Designing a minibinder against a Flavobacteriaceae thioredoxin

The target is thioredoxin from Flavobacteriaceae: MRFFKFGCALLGMLTFFNCKKNQSEAIELITAAEMKEISKIEGIQLVDVRTPGEYKVGHLPNALNIDFLDKNFEANIQQLDKTRPVIVYCQRGGRSAKCASRLIANGFVKIYDLDRGFSKWKSSGLEVEN

The starting binder is: SEEEEEIEELLEITKEKAADNPEAQKMRQIMLEPYEAYKREGADSEEEEERQLKNILNDLKFVLVIHKIKERRERERQQ

Folding the sequences together gives this model.
Amino acid sequence: MRFFKFGCALLGMLTFFNCKKNQSEAIELITAAEMKEISKIEGIQLVDVRTPGEYKVGHLPNALNIDFLDKNFEANIQQLDKTRPVIVYCQRGGRSAKCASRLIANGFVKIYDLDRGFSKWKSSGLEVEN
Amino acid sequence: SEEEEEIEELLEITKEKAADNPEAQKMRQIMLEPYEAYKREGADSEEEEERQLKNILNDLKFVLVIHKIKERRERERQQ
């Protein structure tokens, strides 16, 4: 009984610490103007989490499409390097915010979320690929 | 290699730029860990070596851009 209580307390403390730290420090919003600066860098992990149909109509240059709502999402993110930063975006920011939290829960160390998504990017006159 | 030389140069630049910014210091440490692991363990092939060094280099450039963005945000907040 004493060892069981001690083990449970230690396990609970570790779980609580990791959860809070990852959520508050690991996810950061960036603006379309800031993303324009970042997009000049080769080889960044830029992910469009919208549907394939939305992606085909237009997306940020060099974005990889991984649909957040796909039943295979957990398998599809295995192609990403969890130790490197990931930039996610969706249409207006709703899906990408939820996606960012799920990526942290899957061991990703740092996520940038494009504020107001593809809609703001496009309305700002920035380059669109299709 | 030229990539290793550029990585070490950028590490020095990021060290100076991050001196007064604890969050920038944390970001630098996250990117520094892959390079230290590379130096310790190496790579299994020349192709893997180049891929690892390119990723490290590009991620360091990314940290520098993020640092510049955060400094700009702080200046605008103080205005």
């Amino acid at each position: 009984m004493r060892f069981f209580k001690f083990g449970c307390a230690l396990l609970g403390m570790l779980t609580f610490f990791n959860c809070k730290k990852n959520q508050s420090e690991a996810i950061e919003l960036i603006t379309a103007a800031e993303m324009k600066e970042i997009s000049k860098i080769e080889g960044i992990q830029l992910v469009d989490v919208r549907t394939p149909g939305e992606y085909k109509v237009g997306h940020l240059p060099n974005a990889l499409n991984i649909d957040f709502l796909d039943k295979n999402f957990e398998a599809n993110i295995q192609q990403l390097d969890k130790t490197r930063p990931v930039i996610v975006y969706c249409q207006r920011g709703g899906r990408s915010a939820k996606c960012a939290s799920r990526l942290i829960a899957n061991g990703f160390v740092k996520i940038y979320d494009l504020d107001r998504g593809f809609s703001k990017w496009k309305s700002s006159g920035l380059e669109v690929e299709n | 290699s030229e990539e290793e030389e550029e990585i070490e140069e950028l590490l020095e630049i990021t060290k100076e730029k991050a001196a007064d910014n604890p969050e920038a210091q944390k970001m630098r440490q996250i990117m520094l860990e892959p390079y230290e692991a590379y130096k310790r363990e190496g790579a299994d092939s020349e192709e893997e070596e180049e891929r690892q060094l390119k990723n490290i280099l590009n991620d360091l450039k990314f940290v520098l851009v993020i640092h510049k963005i955060k400094e700009r945000r702080e200046r605008e907040r103080q205005q």

Every structure and outcome here is a computer prediction, and none has been measured.

1. True or false: compared with the starting design, p.Asn58Gln changes binding to the target very little. False; predicted binding deteriorates. Like asparagine, glutamine in the binder's third helix hydrogen-bonds to the backbone of the target's loop residue Glu42, and it adds a bond to target Arg84. The contacts do not explain the loss, and the starting design remains the incumbent.

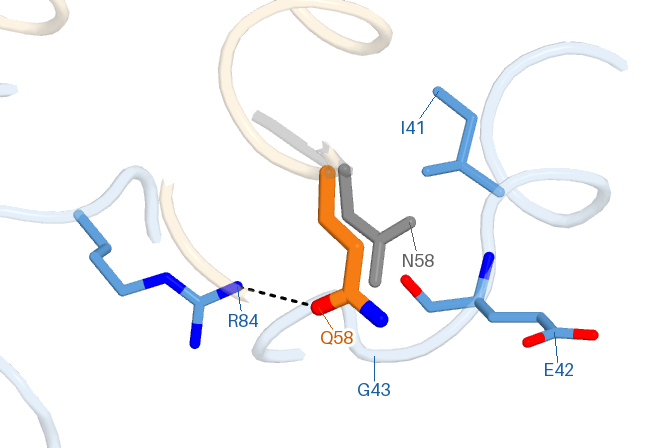
The p.Asn58Gln site with target Glu42 and Arg84, showing the old side chain in gray, the new in orange and target residues in blue. Only one of the repeated predictions is pictured each time, with dashes for its possible hydrogen bonds; the discussion ignores those that don't recur across predictions.

2. Would the p.Glu23Arg/p.Phe62Gln variant bind better or worse than the incumbent? Far worse, by prediction, and it cannot be placed reliably on the target. Binder Glu23 sits near the like-charged target Glu28, while Phe62 nestles among target Ile38, Ile41, Pro85, Ile87 and Tyr112. Polar glutamine probably suits that greasy patch poorly, though the two replacements cannot be judged separately.

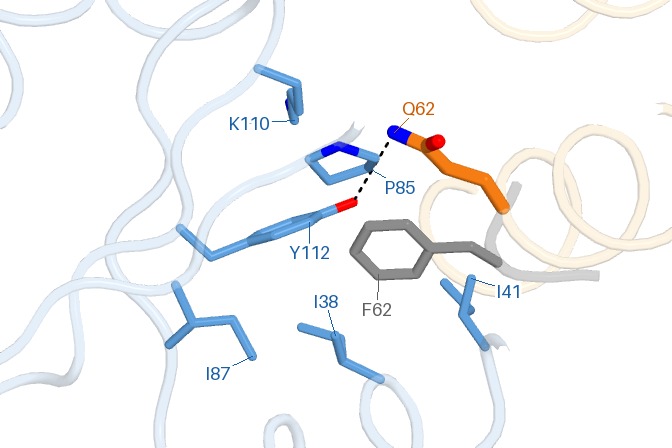
The p.Phe62Gln site with target Ile38, Ile41, Pro85, Ile87 and Tyr112.

3. Could p.Lys61Leu give the binder a tighter hold on the target? No, a looser hold is predicted. The binder's lysine lies against target Ile41, whereas leucine only grazes it. Lysine's long, flexible hydrocarbon stem may reach this neighbor more easily than a shorter, branched side chain can.

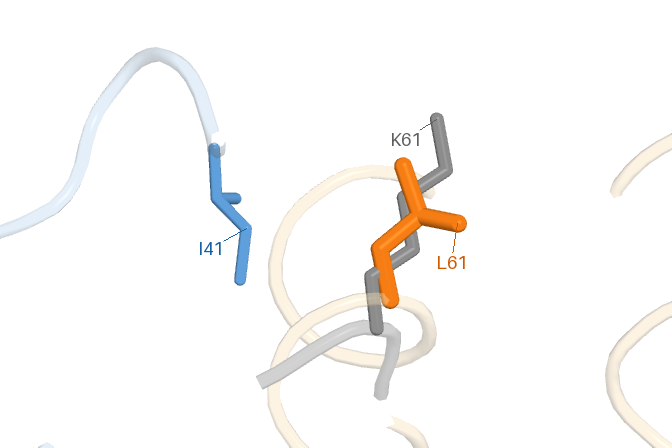
The p.Lys61Leu site beside target Ile41.

4. True or false: p.Phe62Leu/p.Ile66Met changes binding very little. False; modelled binding improves, and this candidate becomes the incumbent. Binder Leu62 keeps most of phenylalanine's hydrophobic neighbors, giving up target Ile87, while Met66 retains target Tyr112 and also reaches Ile38. Elsewhere, binder Met27 meets target Lys110, and binder Asn55 hydrogen-bonds to target Arg84. The new pair may fit the hydrophobic patch more comfortably, but neither replacement can take the credit alone.

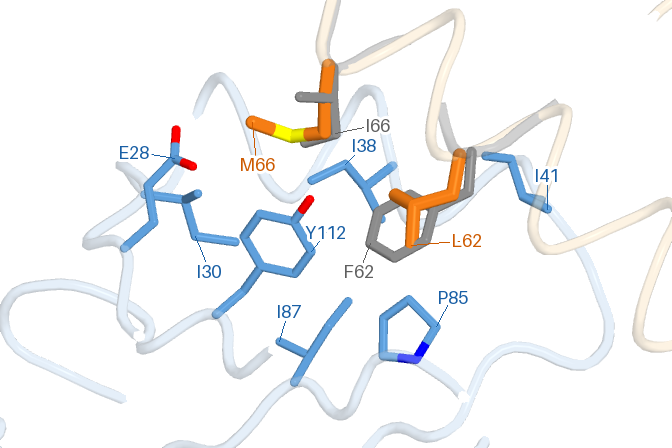
The p.Phe62Leu/p.Ile66Met sites with target Ile38, Ile41, Pro85, Ile87 and Tyr112.

5. Would p.Val65Met bind better or worse than the incumbent? Neither; the prediction is about the same. The binder's valine touches target Ile41, and methionine extends that contact to Glu37 and Ile38 on the target's helix. Touching more of the surface brings no evident benefit here, so valine stays.

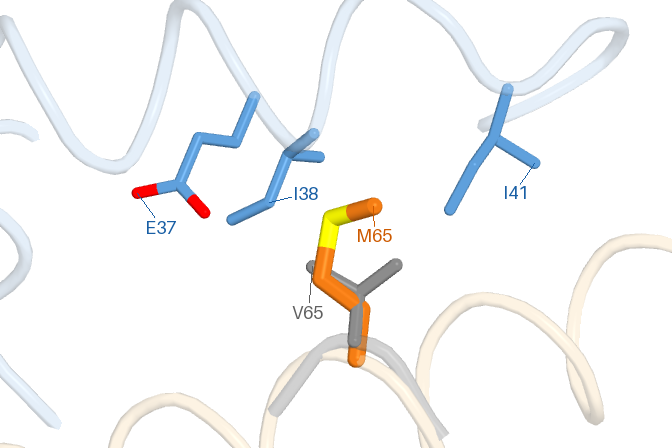
The p.Val65Met site with target Glu37, Ile38 and Ile41.

6. Could p.Glu3Leu/p.Met66Ala tighten the hold? No, the computed hold is much looser. Position 3, in the binder's first helix, has no lasting contact with the target in either form. Alanine at 66 still meets target Tyr112 but loses Ile38, and binder Leu62 slips off target Ile41. Lost hydrophobic bulk is the likelier cause, although an indirect effect from position 3 remains possible.

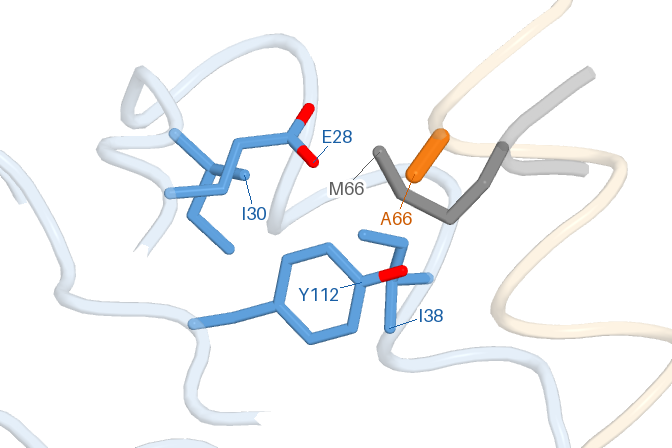
The p.Met66Ala site with target Ile38 and Tyr112.

7. True or false: p.Asn55Arg makes little difference to binding. False; binding is predicted to weaken. The binder's asparagine rests against target Arg84 and hydrogen-bonds to it. Arginine instead forms a salt bridge with target Asp81 while bringing its positive charge close to Arg84. The binder shifts on the target, and the new bridge apparently fails to repay the repulsion and rearrangement.

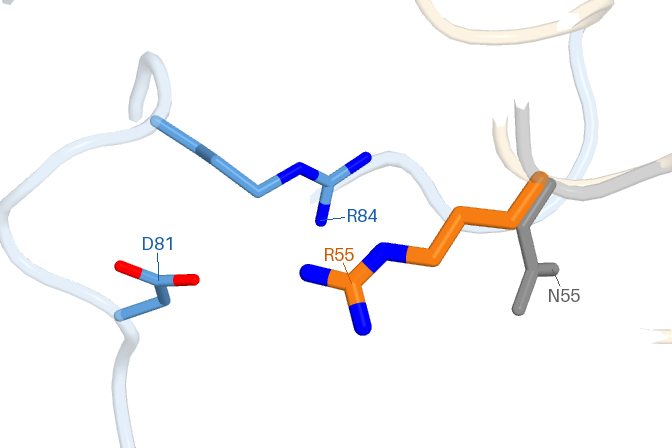
The p.Asn55Arg site with target Asp81 and Arg84, the old binder overlaid on the new pose.

8. Would p.Asp59Ala/p.Ile69Lys bind better or worse? Much worse, according to the model. Alanine at binder position 59 still touches target Arg84 and Pro85 but cannot make aspartate's salt bridge to Arg84. Lysine at 69 gains a bridge to target Glu37 but loses isoleucine's contact with Ile38. Either sacrifice could account for the decline.

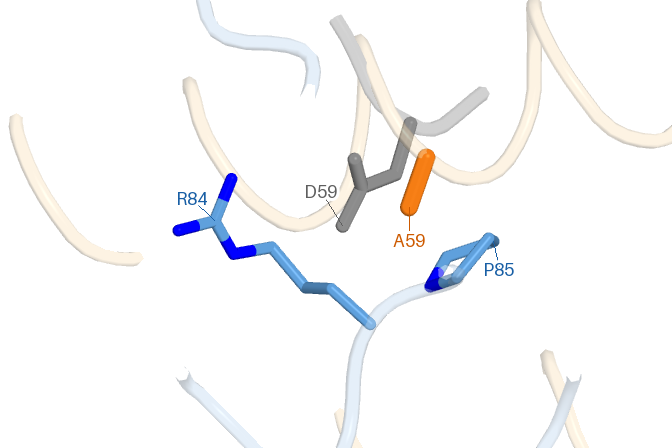
The p.Asp59Ala site with target Arg84 and Pro85.

9. Could p.Asn58Leu strengthen the binder's grip? No, a far weaker grip is expected. The binder's leucine lies along target Ile41, Glu42 and Gly43, but its side chain cannot replace asparagine's hydrogen bond to the Glu42 backbone. Since glutamine keeps that bond and also falls short, though by less, this site seems to want both polarity and asparagine's short reach.

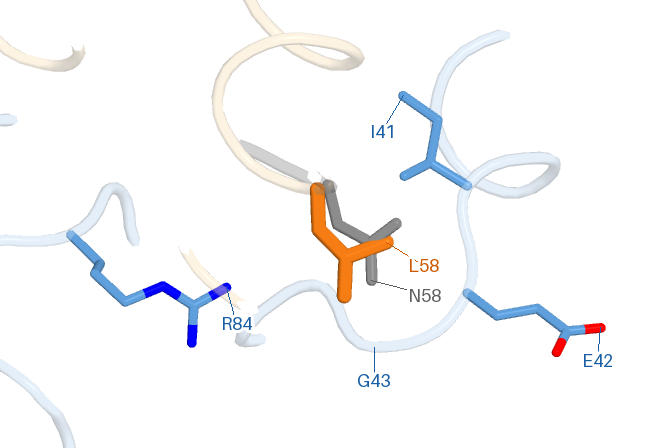
The p.Asn58Leu site with target Ile41, Glu42 and Gly43.

10. True or false: p.Glu23Ile/p.Arg72Lys leaves binding much as it is. False; predicted binding declines. Isoleucine removes the binder's negative charge near target Glu28 but finds no partner, and Lys72 fails to keep arginine's salt bridge to target Glu37. Binder Met27 and Met31 also lose touch with target Lys110 and Pro85, respectively. Loosening along the binder's second helix may contribute, though neither replacement is isolated.

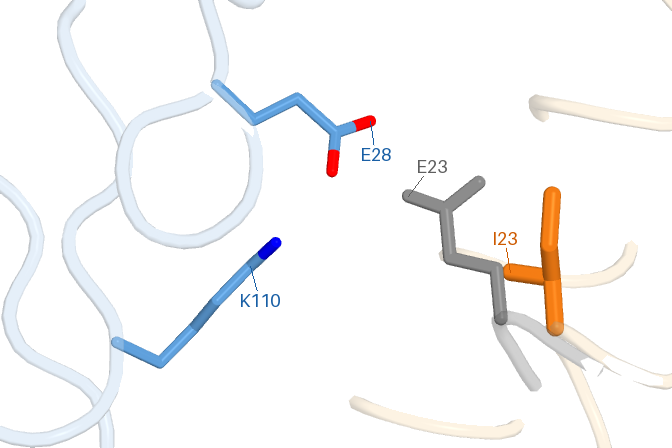
The p.Glu23Ile site with target Glu28 and Lys110.

11. Would p.Asn55Asp/p.Met66Trp bind better or worse than the incumbent? Far worse in the calculation. Binder Asp55 turns the hydrogen bond with target Arg84 into a salt bridge, while Trp66 keeps target Tyr112 but exchanges Ile38 for Glu28. The alanine candidate also loses Ile38, which hints that methionine's fit matters more than size alone, but both results involve a second replacement.

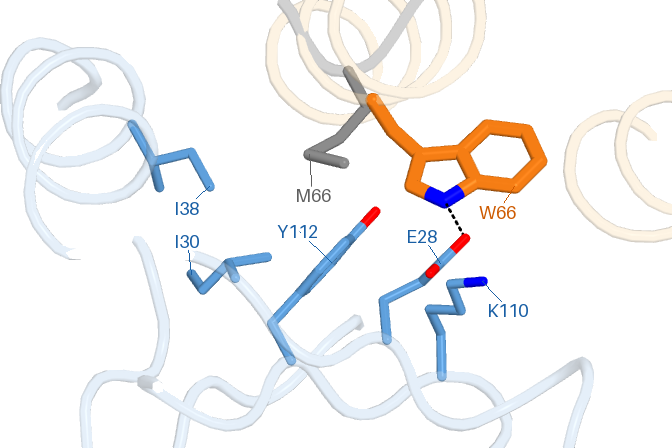
The p.Met66Trp site with target Glu28, Ile38 and Tyr112.

12. Could p.Met31Arg give a tighter hold? Yes, the predicted hold is tighter, making this the new incumbent. Methionine in the binder's second helix leans on target Pro85, whereas arginine hydrogen-bonds to both the backbone and side chain of target Thr83. Binder Met27 now reaches Pro85, and binder Glu23 forms a salt bridge with target Lys110. These gains seem to outweigh placing a positive charge near target Arg84.

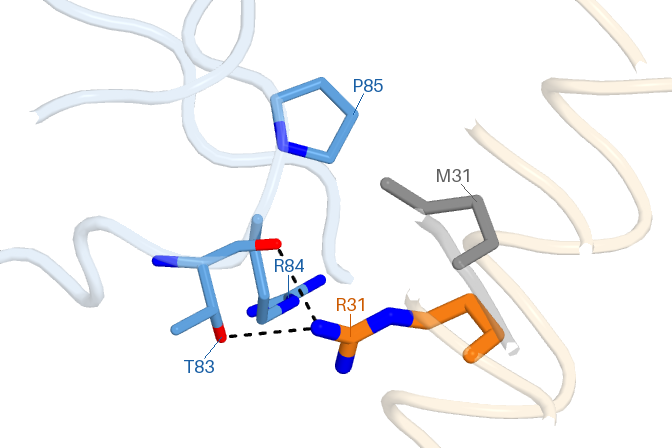
The p.Met31Arg site with target Thr83, Arg84 and Pro85.

13. True or false: p.Arg28Gly/p.Val65Leu has little effect on binding. False; computed binding deteriorates sharply. Binder position 28 makes no persistent target contact before or after, although glycine can destabilize a helix. Leucine at 65 trades target Ile41 for Glu37 and Ile38, and binder Arg31 loses its bond to the side chain of target Thr83. Either replacement might be unsettling the interface.

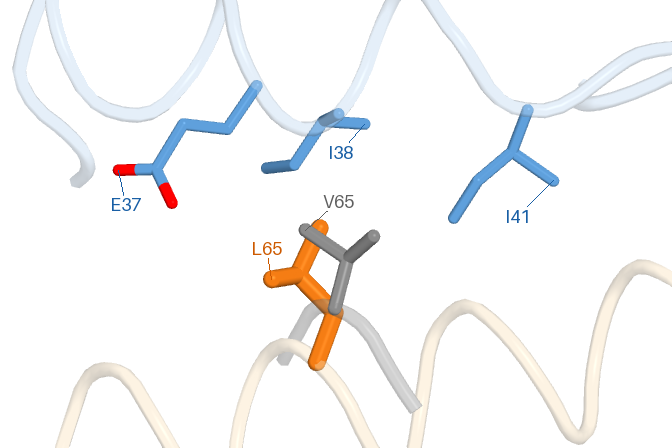
The p.Val65Leu site with target Glu37, Ile38 and Ile41.

14. Would p.Lys26Arg/p.Val65Leu bind better or worse? Much worse, the model predicts. Binder Arg26 just brushes target Val109, where lysine has no regular partner. Leu65 keeps target Ile41 and adds Ile38, but the binder shifts, and its Met27 and Ile30 come away from target Lys110 and Val109. Suspicion falls on the leucine shared with the previous candidate, though this pair cannot establish it.

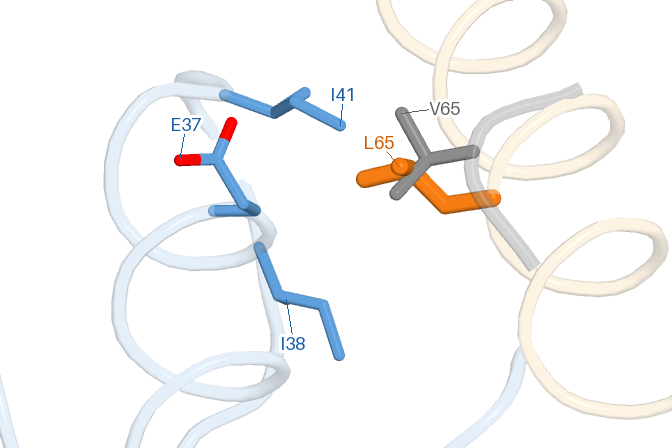
The p.Val65Leu site with target Glu37, Ile38 and Ile41.

15. Could p.Arg72His/p.Arg73Met tighten the grip? No, the modelled grip is far looser. Binder His72 abandons the salt bridge to target Glu37. Met73 only skims target Glu34, whereas arginine bridges to Glu28 and Glu34 and hydrogen-bonds to the Leu29 backbone. Stripping positive charge from beside this acidic surface is a plausible cause, with the larger set of contacts lost at 73.

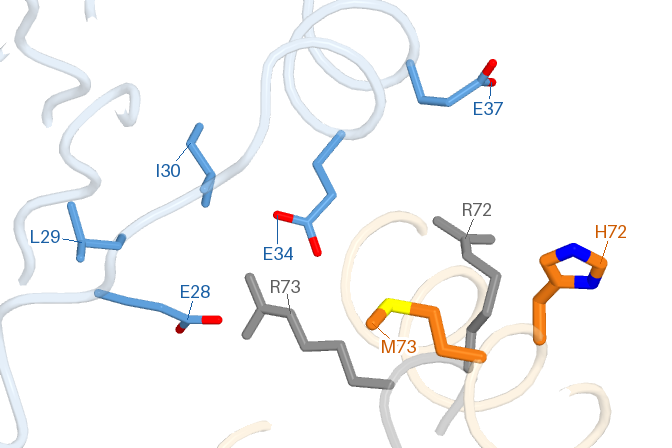
The p.Arg72His/p.Arg73Met sites with target Glu28, Leu29, Glu34 and Glu37.

16. True or false: p.Ile30Arg/p.Asp59Glu hardly alters binding. False; weaker binding is expected. Binder Arg30 still touches target Val109, and Glu59 preserves the salt bridge to target Arg84. Binder Met27, however, loses target Pro85 and Lys110. The longer side chains may be nudging the second helix away, but the contacts do not single out either one.

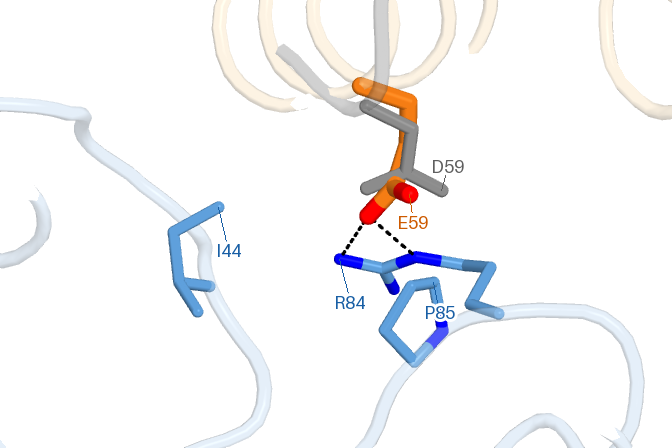
The p.Asp59Glu site with target Arg84 and Pro85.

17. Would p.Val65Leu alone bind better or worse than the incumbent? Far worse, by prediction. Leucine moves from valine's partner, target Ile41, to Glu37 and Ile38, while binder Ile69 loses Ile38. This replacement is therefore enough to cause a drop like those of candidates 13 and 14. Since flexible methionine is tolerated in an earlier incumbent, leucine's branching is a likelier problem than its size.

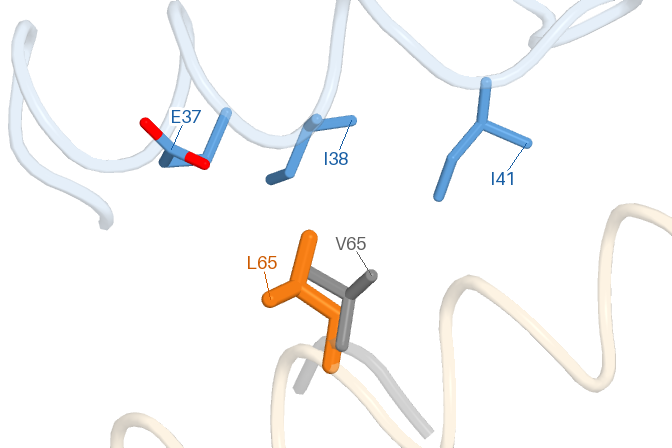
The lone p.Val65Leu replacement with target Glu37, Ile38 and Ile41.

18. Could p.Arg72Leu give a tighter hold? No, the predicted hold stays similar, and arginine is kept. The binder's leucine gives up the salt bridge to target Glu37 and finds nothing in its place. That bridge thus appears dispensable, which points toward the replacements at 23 and 73 in candidates 10 and 15, without clearing lysine or histidine at 72.

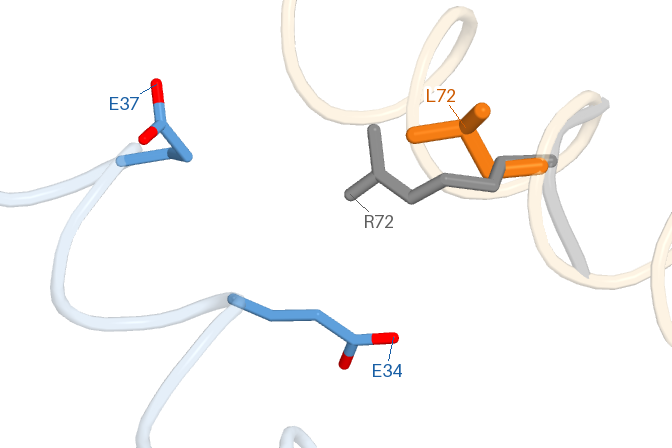
The p.Arg72Leu site with target Glu34 and Glu37.

19. True or false: p.Arg31Lys/p.Arg72Phe changes binding very little. False; computed binding falls steeply. Binder Lys31 keeps the hydrogen bond to the backbone of target Thr83 but loses the one to its side chain, and Phe72 drops the bridge to target Glu37. Because leucine loses that bridge harmlessly, arginine's forked, hydrogen-bonding tip at 31 may be what is missed, although phenylalanine could carry its own cost.

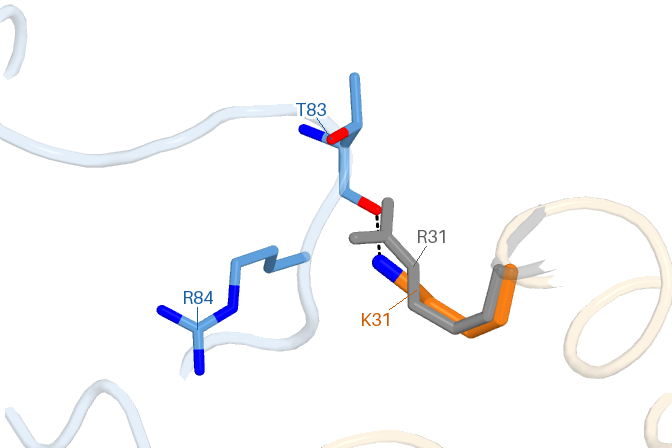
The p.Arg31Lys site with target Thr83 and Arg84.

The best design is candidate 12, which carries p.Met31Arg/p.Phe62Leu/p.Ile66Met, has a confidently modelled interface and is predicted to bind far better than the starting design: SEEEEEIEELLEITKEKAADNPEAQKMRQIRLEPYEAYKREGADSEEEEERQLKNILNDLKLVLVMHKIKERRERERQQ

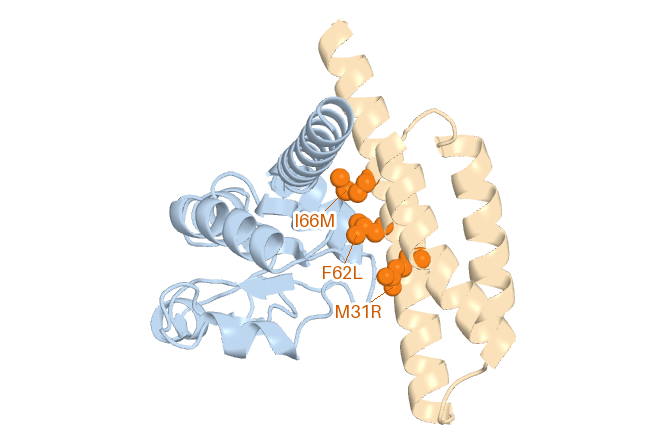
The whole final complex, with the target in pale blue, the binder in pale orange and the side chains that differ from the start as orange spheres.

What does this target want from a binder? The predictions favor a well-fitted hydrophobic center on the binder's third helix, covering target Ile38, Ile41, Pro85 and Tyr112. Leu62 and Met66 are favored as a pair, flanked by compact Val65, by Ile69 and by the long stem of Lys61.

Around that center, they favor polar side chains of the appropriate reach: binder Asn58 for the target's Glu42 backbone, Asn55 and Asp59 for target Arg84, and Arg31 for target Thr83. Binder Arg73 appears to anchor the acidic edge at target Glu28 and Glu34, while Arg72 can give way to leucine. The evidence for Asp59, Ile69 and Arg73 comes only from paired replacements.

The predictions argue against leucine at binder positions 58, 61 or 65, glutamine at 58 and arginine at 55. Less certainly, they disfavor a polar residue at 62, a tiny or very bulky one at 66, and lysine at 31. Throughout, they favor side chains that fit without dislodging their neighbors, and an added contact or salt bridge is no assurance of stronger predicted binding.